Designing a Minibinder for a PqqD Family Protein

How can a small protein grip a site that combines the exposed edge of a β-strand, oily side chains and scattered charges? Backbone groups need hydrogen-bond partners, nonpolar surfaces favor being covered, and charges are costly to remove from water. The target posing this problem is a PqqD family protein of the HPr-rel-A system from Nitrosomonadaceae.

Target sequence: MSTHSFWQSNNFQTLLIEDWGDEYTVFQPDSGKTHYLNQMSMHILSFLNQHSASVFDISSHLGEQFEQNSDKEFQQNIQKILYHLDALGLIKKVK

The 64-residue minibinder meets it mainly through its second helix and two strands.

Starting binder: MTREELIAEIFEEIAREYSDYSDPEAALDIARRAVRIARERGIDLTEATFEPGEGKPKVEVIEL

Here is the predicted structure of the unmutated complex.
């Protein structure tokens, strides 16, 4: 049984997103802000648009995508990204 | 100069050309120009956030 929060994107369909290869620009109309995200952060954000997911679910998905084990270090990095995206208002916790 | 100060300079240069930051087309154009200038200067924009403001644009960098 997971004791971690589940996450979901916040108003993803309103975002204006442009792919620059190594980075993404994300205009958030609700705040009027533009965010610059790396590839991993953008993949997580896109995954959370389609799924309500925990850090474990995200880690498993990205591990398959990037051929990495879902170890503790990888999960900790993803958790930092989740807190960052939450602080930007791009994702939210789901109860 | 710090990375945050260098990024702020890029947006200040661009902002002199815009009277309305809230328009999505203007916001996207500013973002595109910032990427091009940052690449010319070897500056990484990831983790930065740009927001419109009176006079000068506001830039924040959230460290992980």
């Amino acid at each position: 049984m997971s004791t971690h929060s589940f996450w979901q994107s916040n108003n993803f369909q309103t975002l204006l997103i442009e792919d620059w290869g190594d980075e993404y620009t994300v205009f958030q109309p609700d705040s009027g802000k533009t965010h610059y995200l790396n590839q991993m952060s953008m993949h997580i954000l896109s995954f959370l648009n389609q799924h309500s997911a925990s850090v474990f679910d995200i880690s498993s998905h990205l591990g398959e995508q990037f051929e990495q084990n879902s170890d503790k270090e990888f999960q900790q990095n993803i958790q930092k990204i989740l807190y960052h995206l939450d602080a930007l208002g791009l994702i939210k916790k789901v109860k | 100069m710090t990375r945050e100060e260098l990024i702020a300079e890029i947006f200040e240069e661009i902002a002199r050309e815009y009277s309305d930051y809230s328009d999505p087309e203007a916001a996207l154009d500013i973002a595109r120009r910032a990427v091009r200038i940052a690449r010319e200067r070897g500056i990484d924009l990831t983790e930065a956030t740009f927001e419109p403001g009176e006079g000068k644009p506001k830039v924040e960098v959230i460290e992980l």

Every structure and every effect on binding described here comes from prediction, not from measurement. Each trial makes one swap in the parent sequence, meaning the best binder so far.

Problem 1. Glu51, on the binder's first strand, lies against target Lys33 and forms a salt bridge with it. What does E51D do?

Solution. The swap is computed to be favorable and is kept. Asp51 still touches Lys33, but without the salt bridge. Binder Thr46 gains contact with target Leu37, while Ala31 loses a hydrogen bond to target Tyr36. These changes do not readily explain the gain.

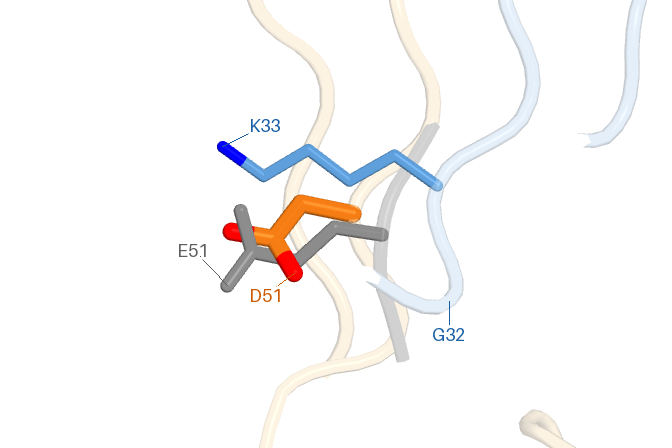
E51D beside target Gly32 and Lys33, with the old side chain gray, the new one orange and target residues blue. Throughout, dashed lines are the polar contacts of just the one model drawn; only those that persist from model to model count as bonds in the text.

Problem 2. On the same strand, binder Ala48 shares a backbone hydrogen bond with target Tyr36. Does A48V make a difference?

Solution. It is computed to be neutral, so alanine stays. Valine keeps the hydrogen bond and adds packing against Tyr36, with no evident benefit in this parent sequence.

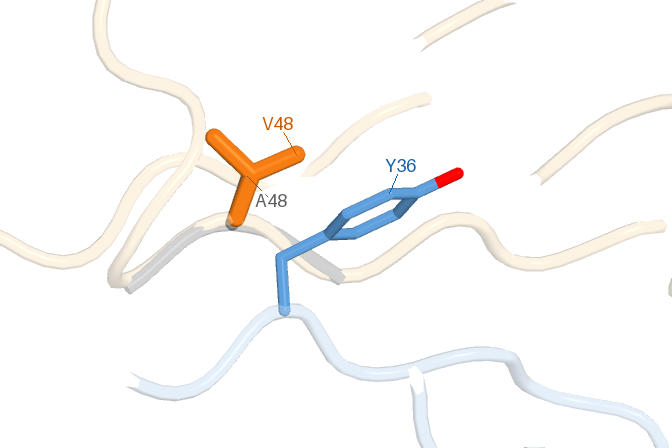
A48V next to target Tyr36.

Problem 3. Ile62, on the binder's second strand, rests against His84 in a target helix. How does I62H fare?

Solution. Histidine is computed to be favorable and joins the parent sequence. It also rests against His84. A flat, polar ring may suit that partner better, though the contacts alone do not show why.

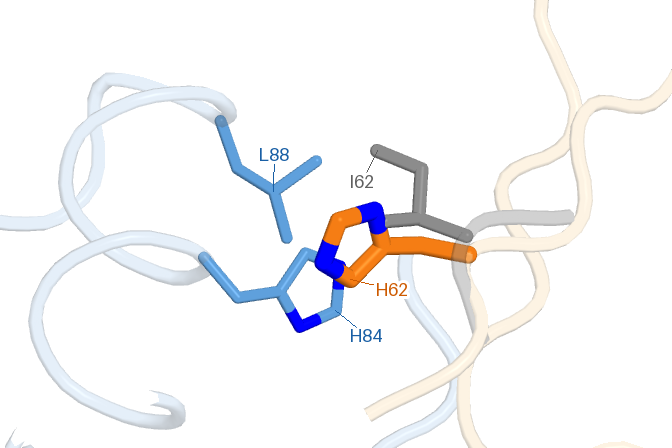
I62H with target His84 and Leu88.

Problem 4. Thr46, in a binder loop, touches target Leu37 and Asn38. What follows from T46N?

Solution. The effect is computed to be neutral, and threonine remains. Asn46 keeps both contacts and hydrogen-bonds to the Asn38 backbone, while binder Glu47 gains hydrogen bonds to that backbone and target Ser41. Such bonds may only replace those given up to water.

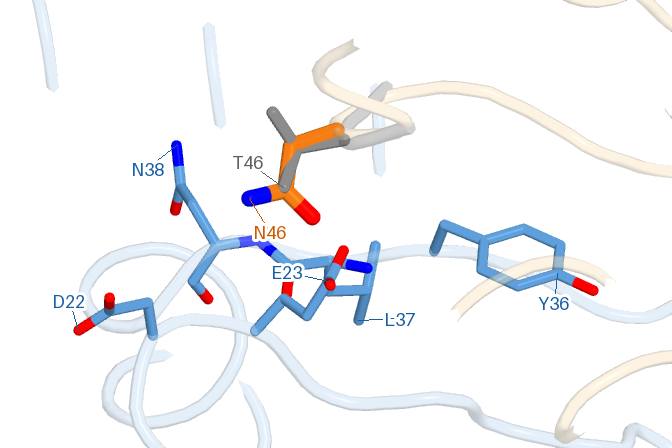
T46N near target Tyr36, Leu37 and Asn38.

Problem 5. Glu47, on the binder's first strand, makes a backbone hydrogen bond with target Tyr36 and touches target His84. What happens with E47I?

Solution. This swap is computed to be favorable and is carried forward. Ile47 trades those contacts for target Leu37, Ser41 and Leu85, a largely nonpolar pocket that probably suits a hydrocarbon better than a carboxylate. Contacts shift elsewhere too: binder Leu28 leaves target Leu16 for Glu18, Thr25 and Val26, and binder Phe11 leaves Tyr36.

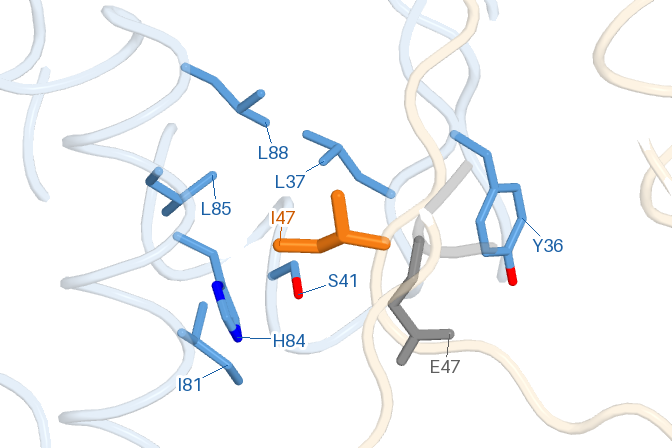
E47I among target Leu37, Ser41, His84 and Leu85.

Problem 6. Binder Pro52, in the loop after that strand, touches target Gly32. Does P52A matter?

Solution. Alanine is computed to be neutral and is not adopted. It makes no lasting target contact, suggesting that touching Gly32 contributes little.

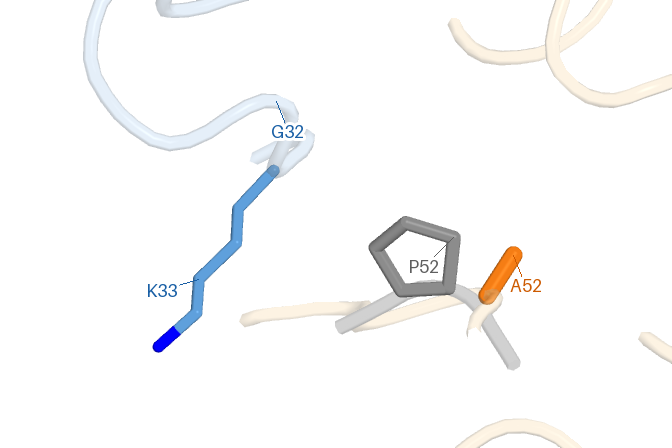
P52A near target Gly32 and Lys33.

Problem 7. Pro24, in the binder's second helix, sits against target Phe27. What is the effect of P24F?

Solution. It is computed to be strongly unfavorable, so proline stays. Phe24 reaches target Leu16 as well as Phe27, but binder Leu28 loses target Val26 and Phe27, and binder Arg36 loses its salt bridge to target Glu23. The bulky ring may displace the helix from a better fit.

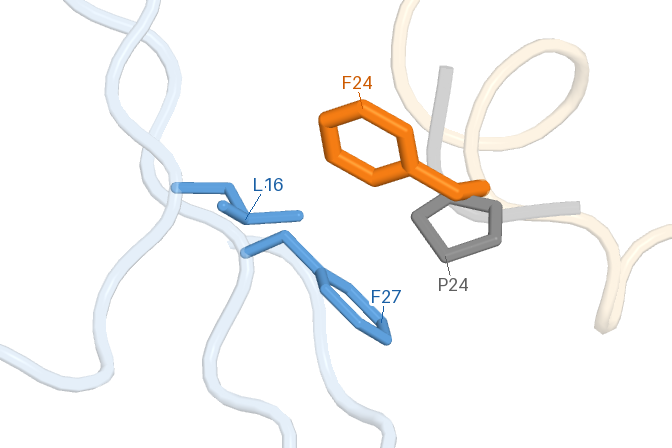
P24F with target Leu16 and Phe27.

Problem 8. Binder Ala48 still bonds to target Tyr36 through the backbone. How does A48V fare in the present parent sequence?

Solution. This time it is computed to be favorable, and it is kept. Val48 again adds packing against Tyr36. Binder Leu28 now gains target Thr34, and binder Val35 and Arg36 gain target Trp20, although Arg36 gives up its salt bridge. His62 and Ile47 have both arrived since the earlier attempt, so valine's value appears to depend on its surroundings.

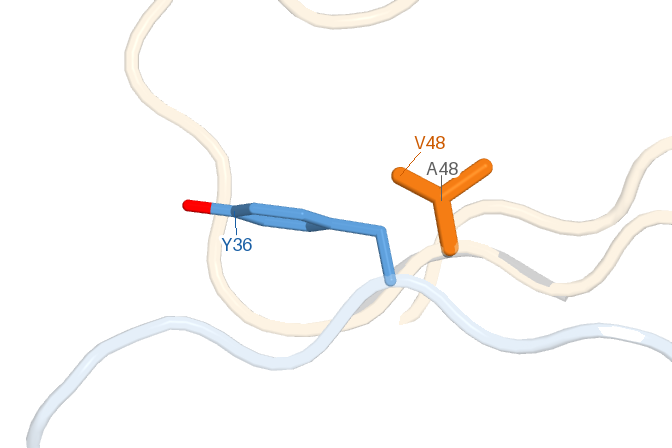
A48V beside target Tyr36.

Problem 9. Thr49, on the binder's first strand, touches target Lys33 and His35 and hydrogen-bonds to the latter. What does T49N do?

Solution. Asparagine is computed to be strongly unfavorable and is discarded. It still hydrogen-bonds to His35 and reaches target Leu88, but the packing against Lys33 and His35 disappears, and binder His62 loses Leu88. Threonine's β-branched shape, well suited to strands, probably matters beyond its hydrogen bond.

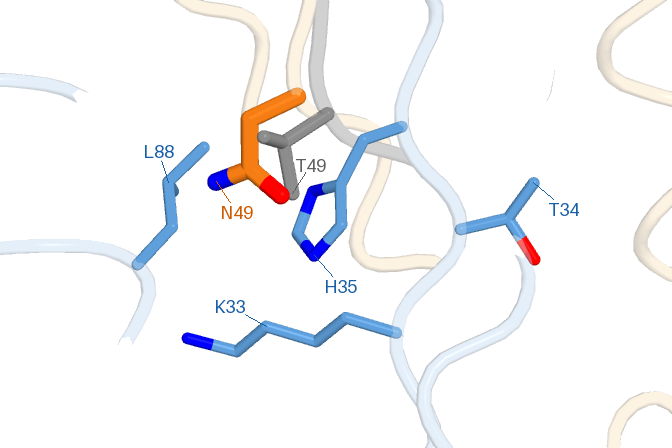
T49N with target Lys33, His35 and Leu88.

Problem 10. Binder Val48 meets target Tyr36 through both backbone and side chain. What comes of V48S?

Solution. The swap is computed to be strongly unfavorable, and valine remains. The binder can no longer be placed reliably, so its new contacts are unknown. Serine is polar and less inclined than valine to form strands, which may undermine both packing and pairing.

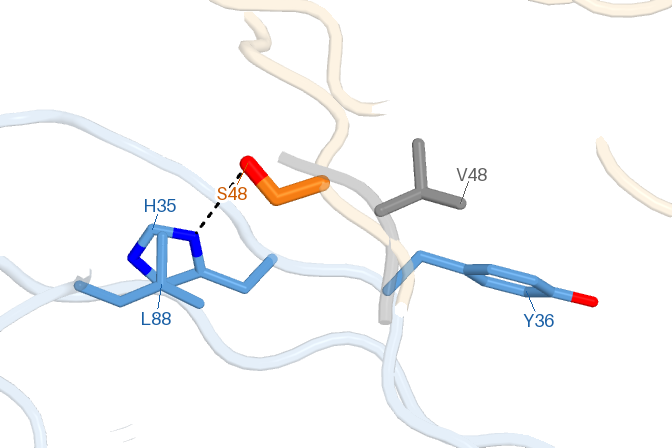
V48S near target His35, Tyr36 and Leu88.

Problem 11. Glu63, in the binder's tail, has a backbone hydrogen bond with target His84. Does E63D change anything?

Solution. The change is computed to be neutral and is left out. Asp63 preserves the bond, which probably depends little on side-chain length.

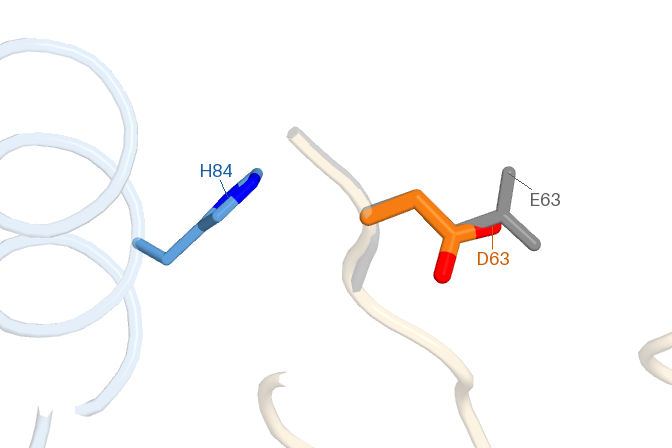
E63D next to target His84.

Problem 12. Arg39, in the binder's second helix, lies against target Glu23 in a salt bridge. How does R39I fare?

Solution. Isoleucine is computed to be neutral, so arginine stays. Ile39 only grazes target Glu23 and Tyr36. The lost salt bridge seems dispensable, perhaps because water competes for both charges.

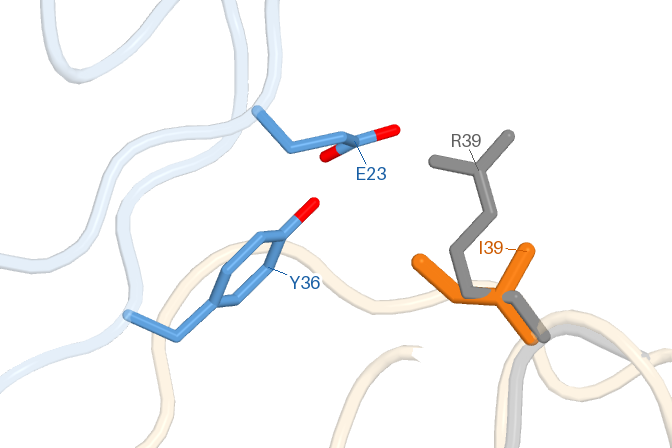
R39I with target Glu23 and Tyr36.

Problem 13. In the same helix, binder Arg32 leans on target Trp20. What follows from R32K?

Solution. This trial is computed to be neutral, leaving the parent sequence unchanged. Lys32 keeps the Trp20 contact and forms a salt bridge with target Glu18, while binder Leu28 loses touch with Glu18. Gain and loss may cancel.

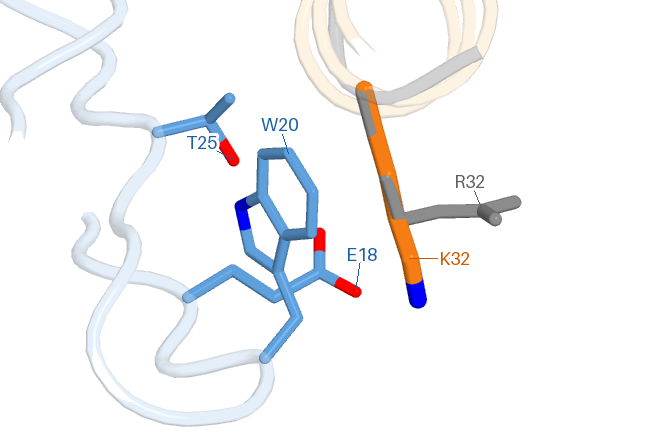
R32K among target Glu18, Trp20 and Thr25.

Problem 14. Binder Leu28, also in that helix, spans target Glu18, Thr25, Val26, Phe27 and Thr34. What does L28M do?

Solution. It is computed to be neutral, and leucine is retained. Methionine gives up Val26 and adds target Leu16 and Ile17. This broad patch apparently accepts either nonpolar chain.

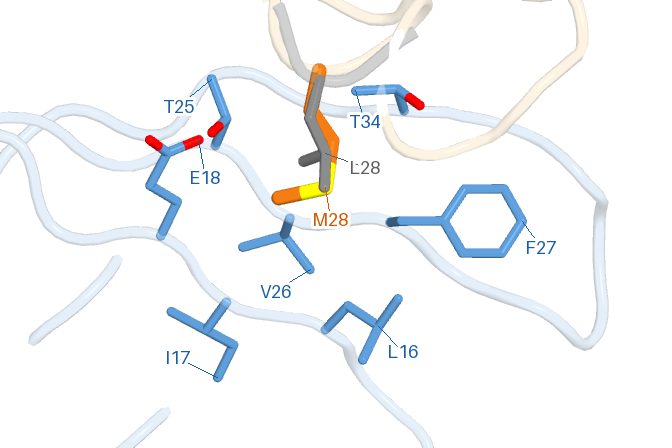
L28M with target Leu16, Ile17, Glu18, Thr25, Val26, Phe27 and Thr34.

Problem 15. Binder Thr49 still contacts target Lys33 and His35, with a hydrogen bond to the histidine. What happens with T49F?

Solution. Phenylalanine is computed to be strongly unfavorable and is dropped. No dependable arrangement of the complex emerges. The ring lacks threonine's hydroxyl and may be too large. Together with T49N, this suggests a need for a compact, β-branched residue.

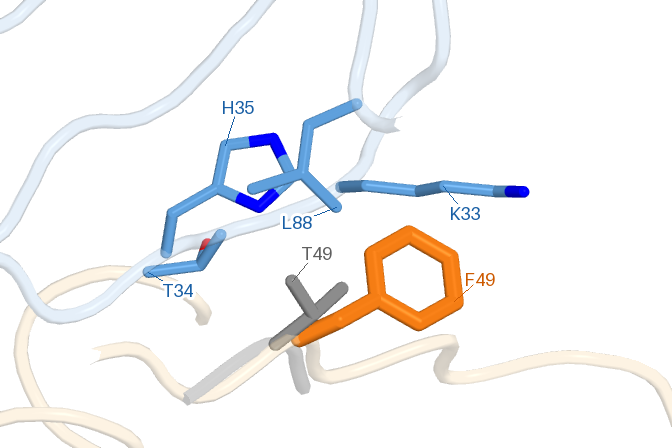
T49F near target Lys33, Thr34, His35 and Leu88.

Problem 16. Val35, in the binder's second helix, touches target Trp20 and Tyr36. What is the effect of V35E?

Solution. The swap is computed to be strongly unfavorable, so valine stays. Glu35 loses both aromatic contacts and lies near the like charge of target Glu23, while binder Pro24 and Leu28 also lose contacts. Repulsion and lost nonpolar packing probably both contribute.

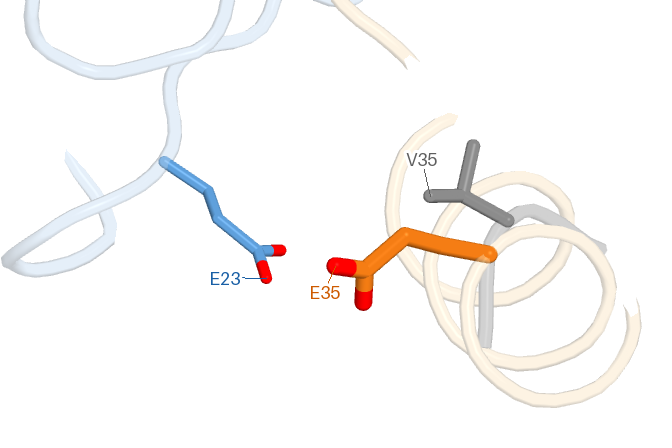
V35E near target Glu23, with the old binder laid onto the new pose.

Problem 17. In that helix, binder Ala27 just brushes target Thr34. How does A27Q fare?

Solution. Glutamine is computed to be neutral and is not kept. It touches target Phe27 and Thr34 and hydrogen-bonds to the Thr34 side chain and the backbone of target Gly32 and Thr34. The cost of immobilizing a flexible polar chain and stripping away its water may offset these bonds.

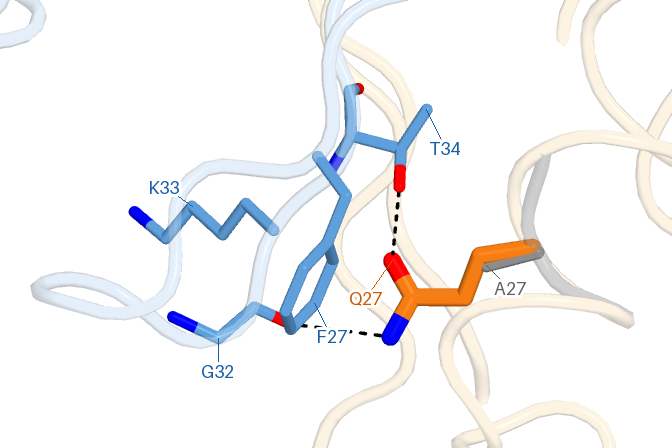
A27Q with target Phe27, Gly32 and Thr34.

Problem 18. Binder Arg39 still holds its contact and salt bridge with target Glu23. Does R39K matter?

Solution. The effect is computed to be neutral, and arginine remains. Lysine reproduces both interactions. Since isoleucine does about as well, this position appears tolerant.

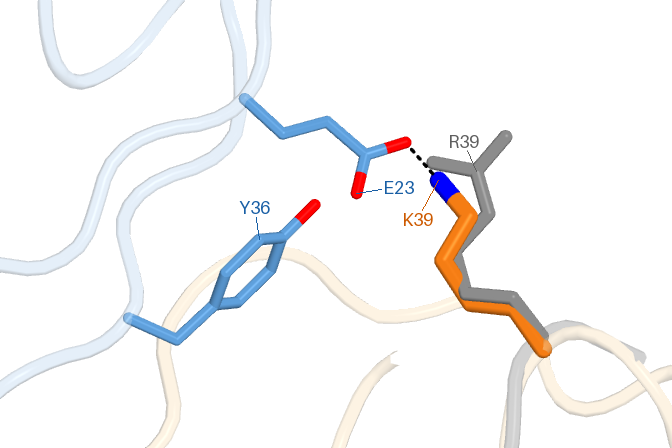
R39K beside target Glu23 and Tyr36.

The best design overall carries E47I+A48V+E51D+I62H. It is computed to be far more favorable than the start, and its interface is predicted with confidence.

Final binder: MTREELIAEIFEEIAREYSDYSDPEAALDIARRAVRIARERGIDLTIVTFDPGEGKPKVEVHEL

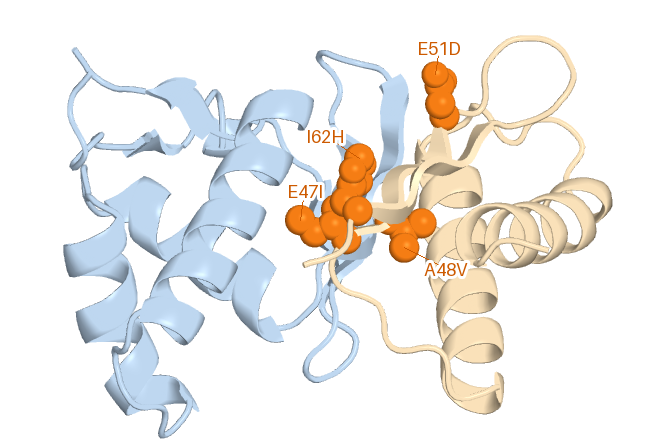
The final complex, with the target pale blue, the binder pale orange and side chains that differ from the start as orange spheres.

The predictions favor a binder strand whose backbone pairs with target Thr34 and Tyr36, with the preceding loop bonding to target Asn38. Along that strand they favor β-branched side chains: isoleucine at 47 for the pocket by target Leu37 and Leu85, valine at 48 against Tyr36 once Ile47 and His62 are present, and threonine at 49 against target His35. Aspartate is preferred at binder position 51, near target Lys33, and histidine at 62, against target His84 and Leu88.

On the binder's helix, the predictions favor compact proline at 24, leucine or methionine at 28, and nonpolar valine at 35 against target Trp20 and Tyr36. They argue against a bulky ring at 24 or 49, serine at 48, asparagine at 49, and a negative charge at 35 near target Glu23. Extra hydrogen bonds and salt bridges around this core bring little predicted gain.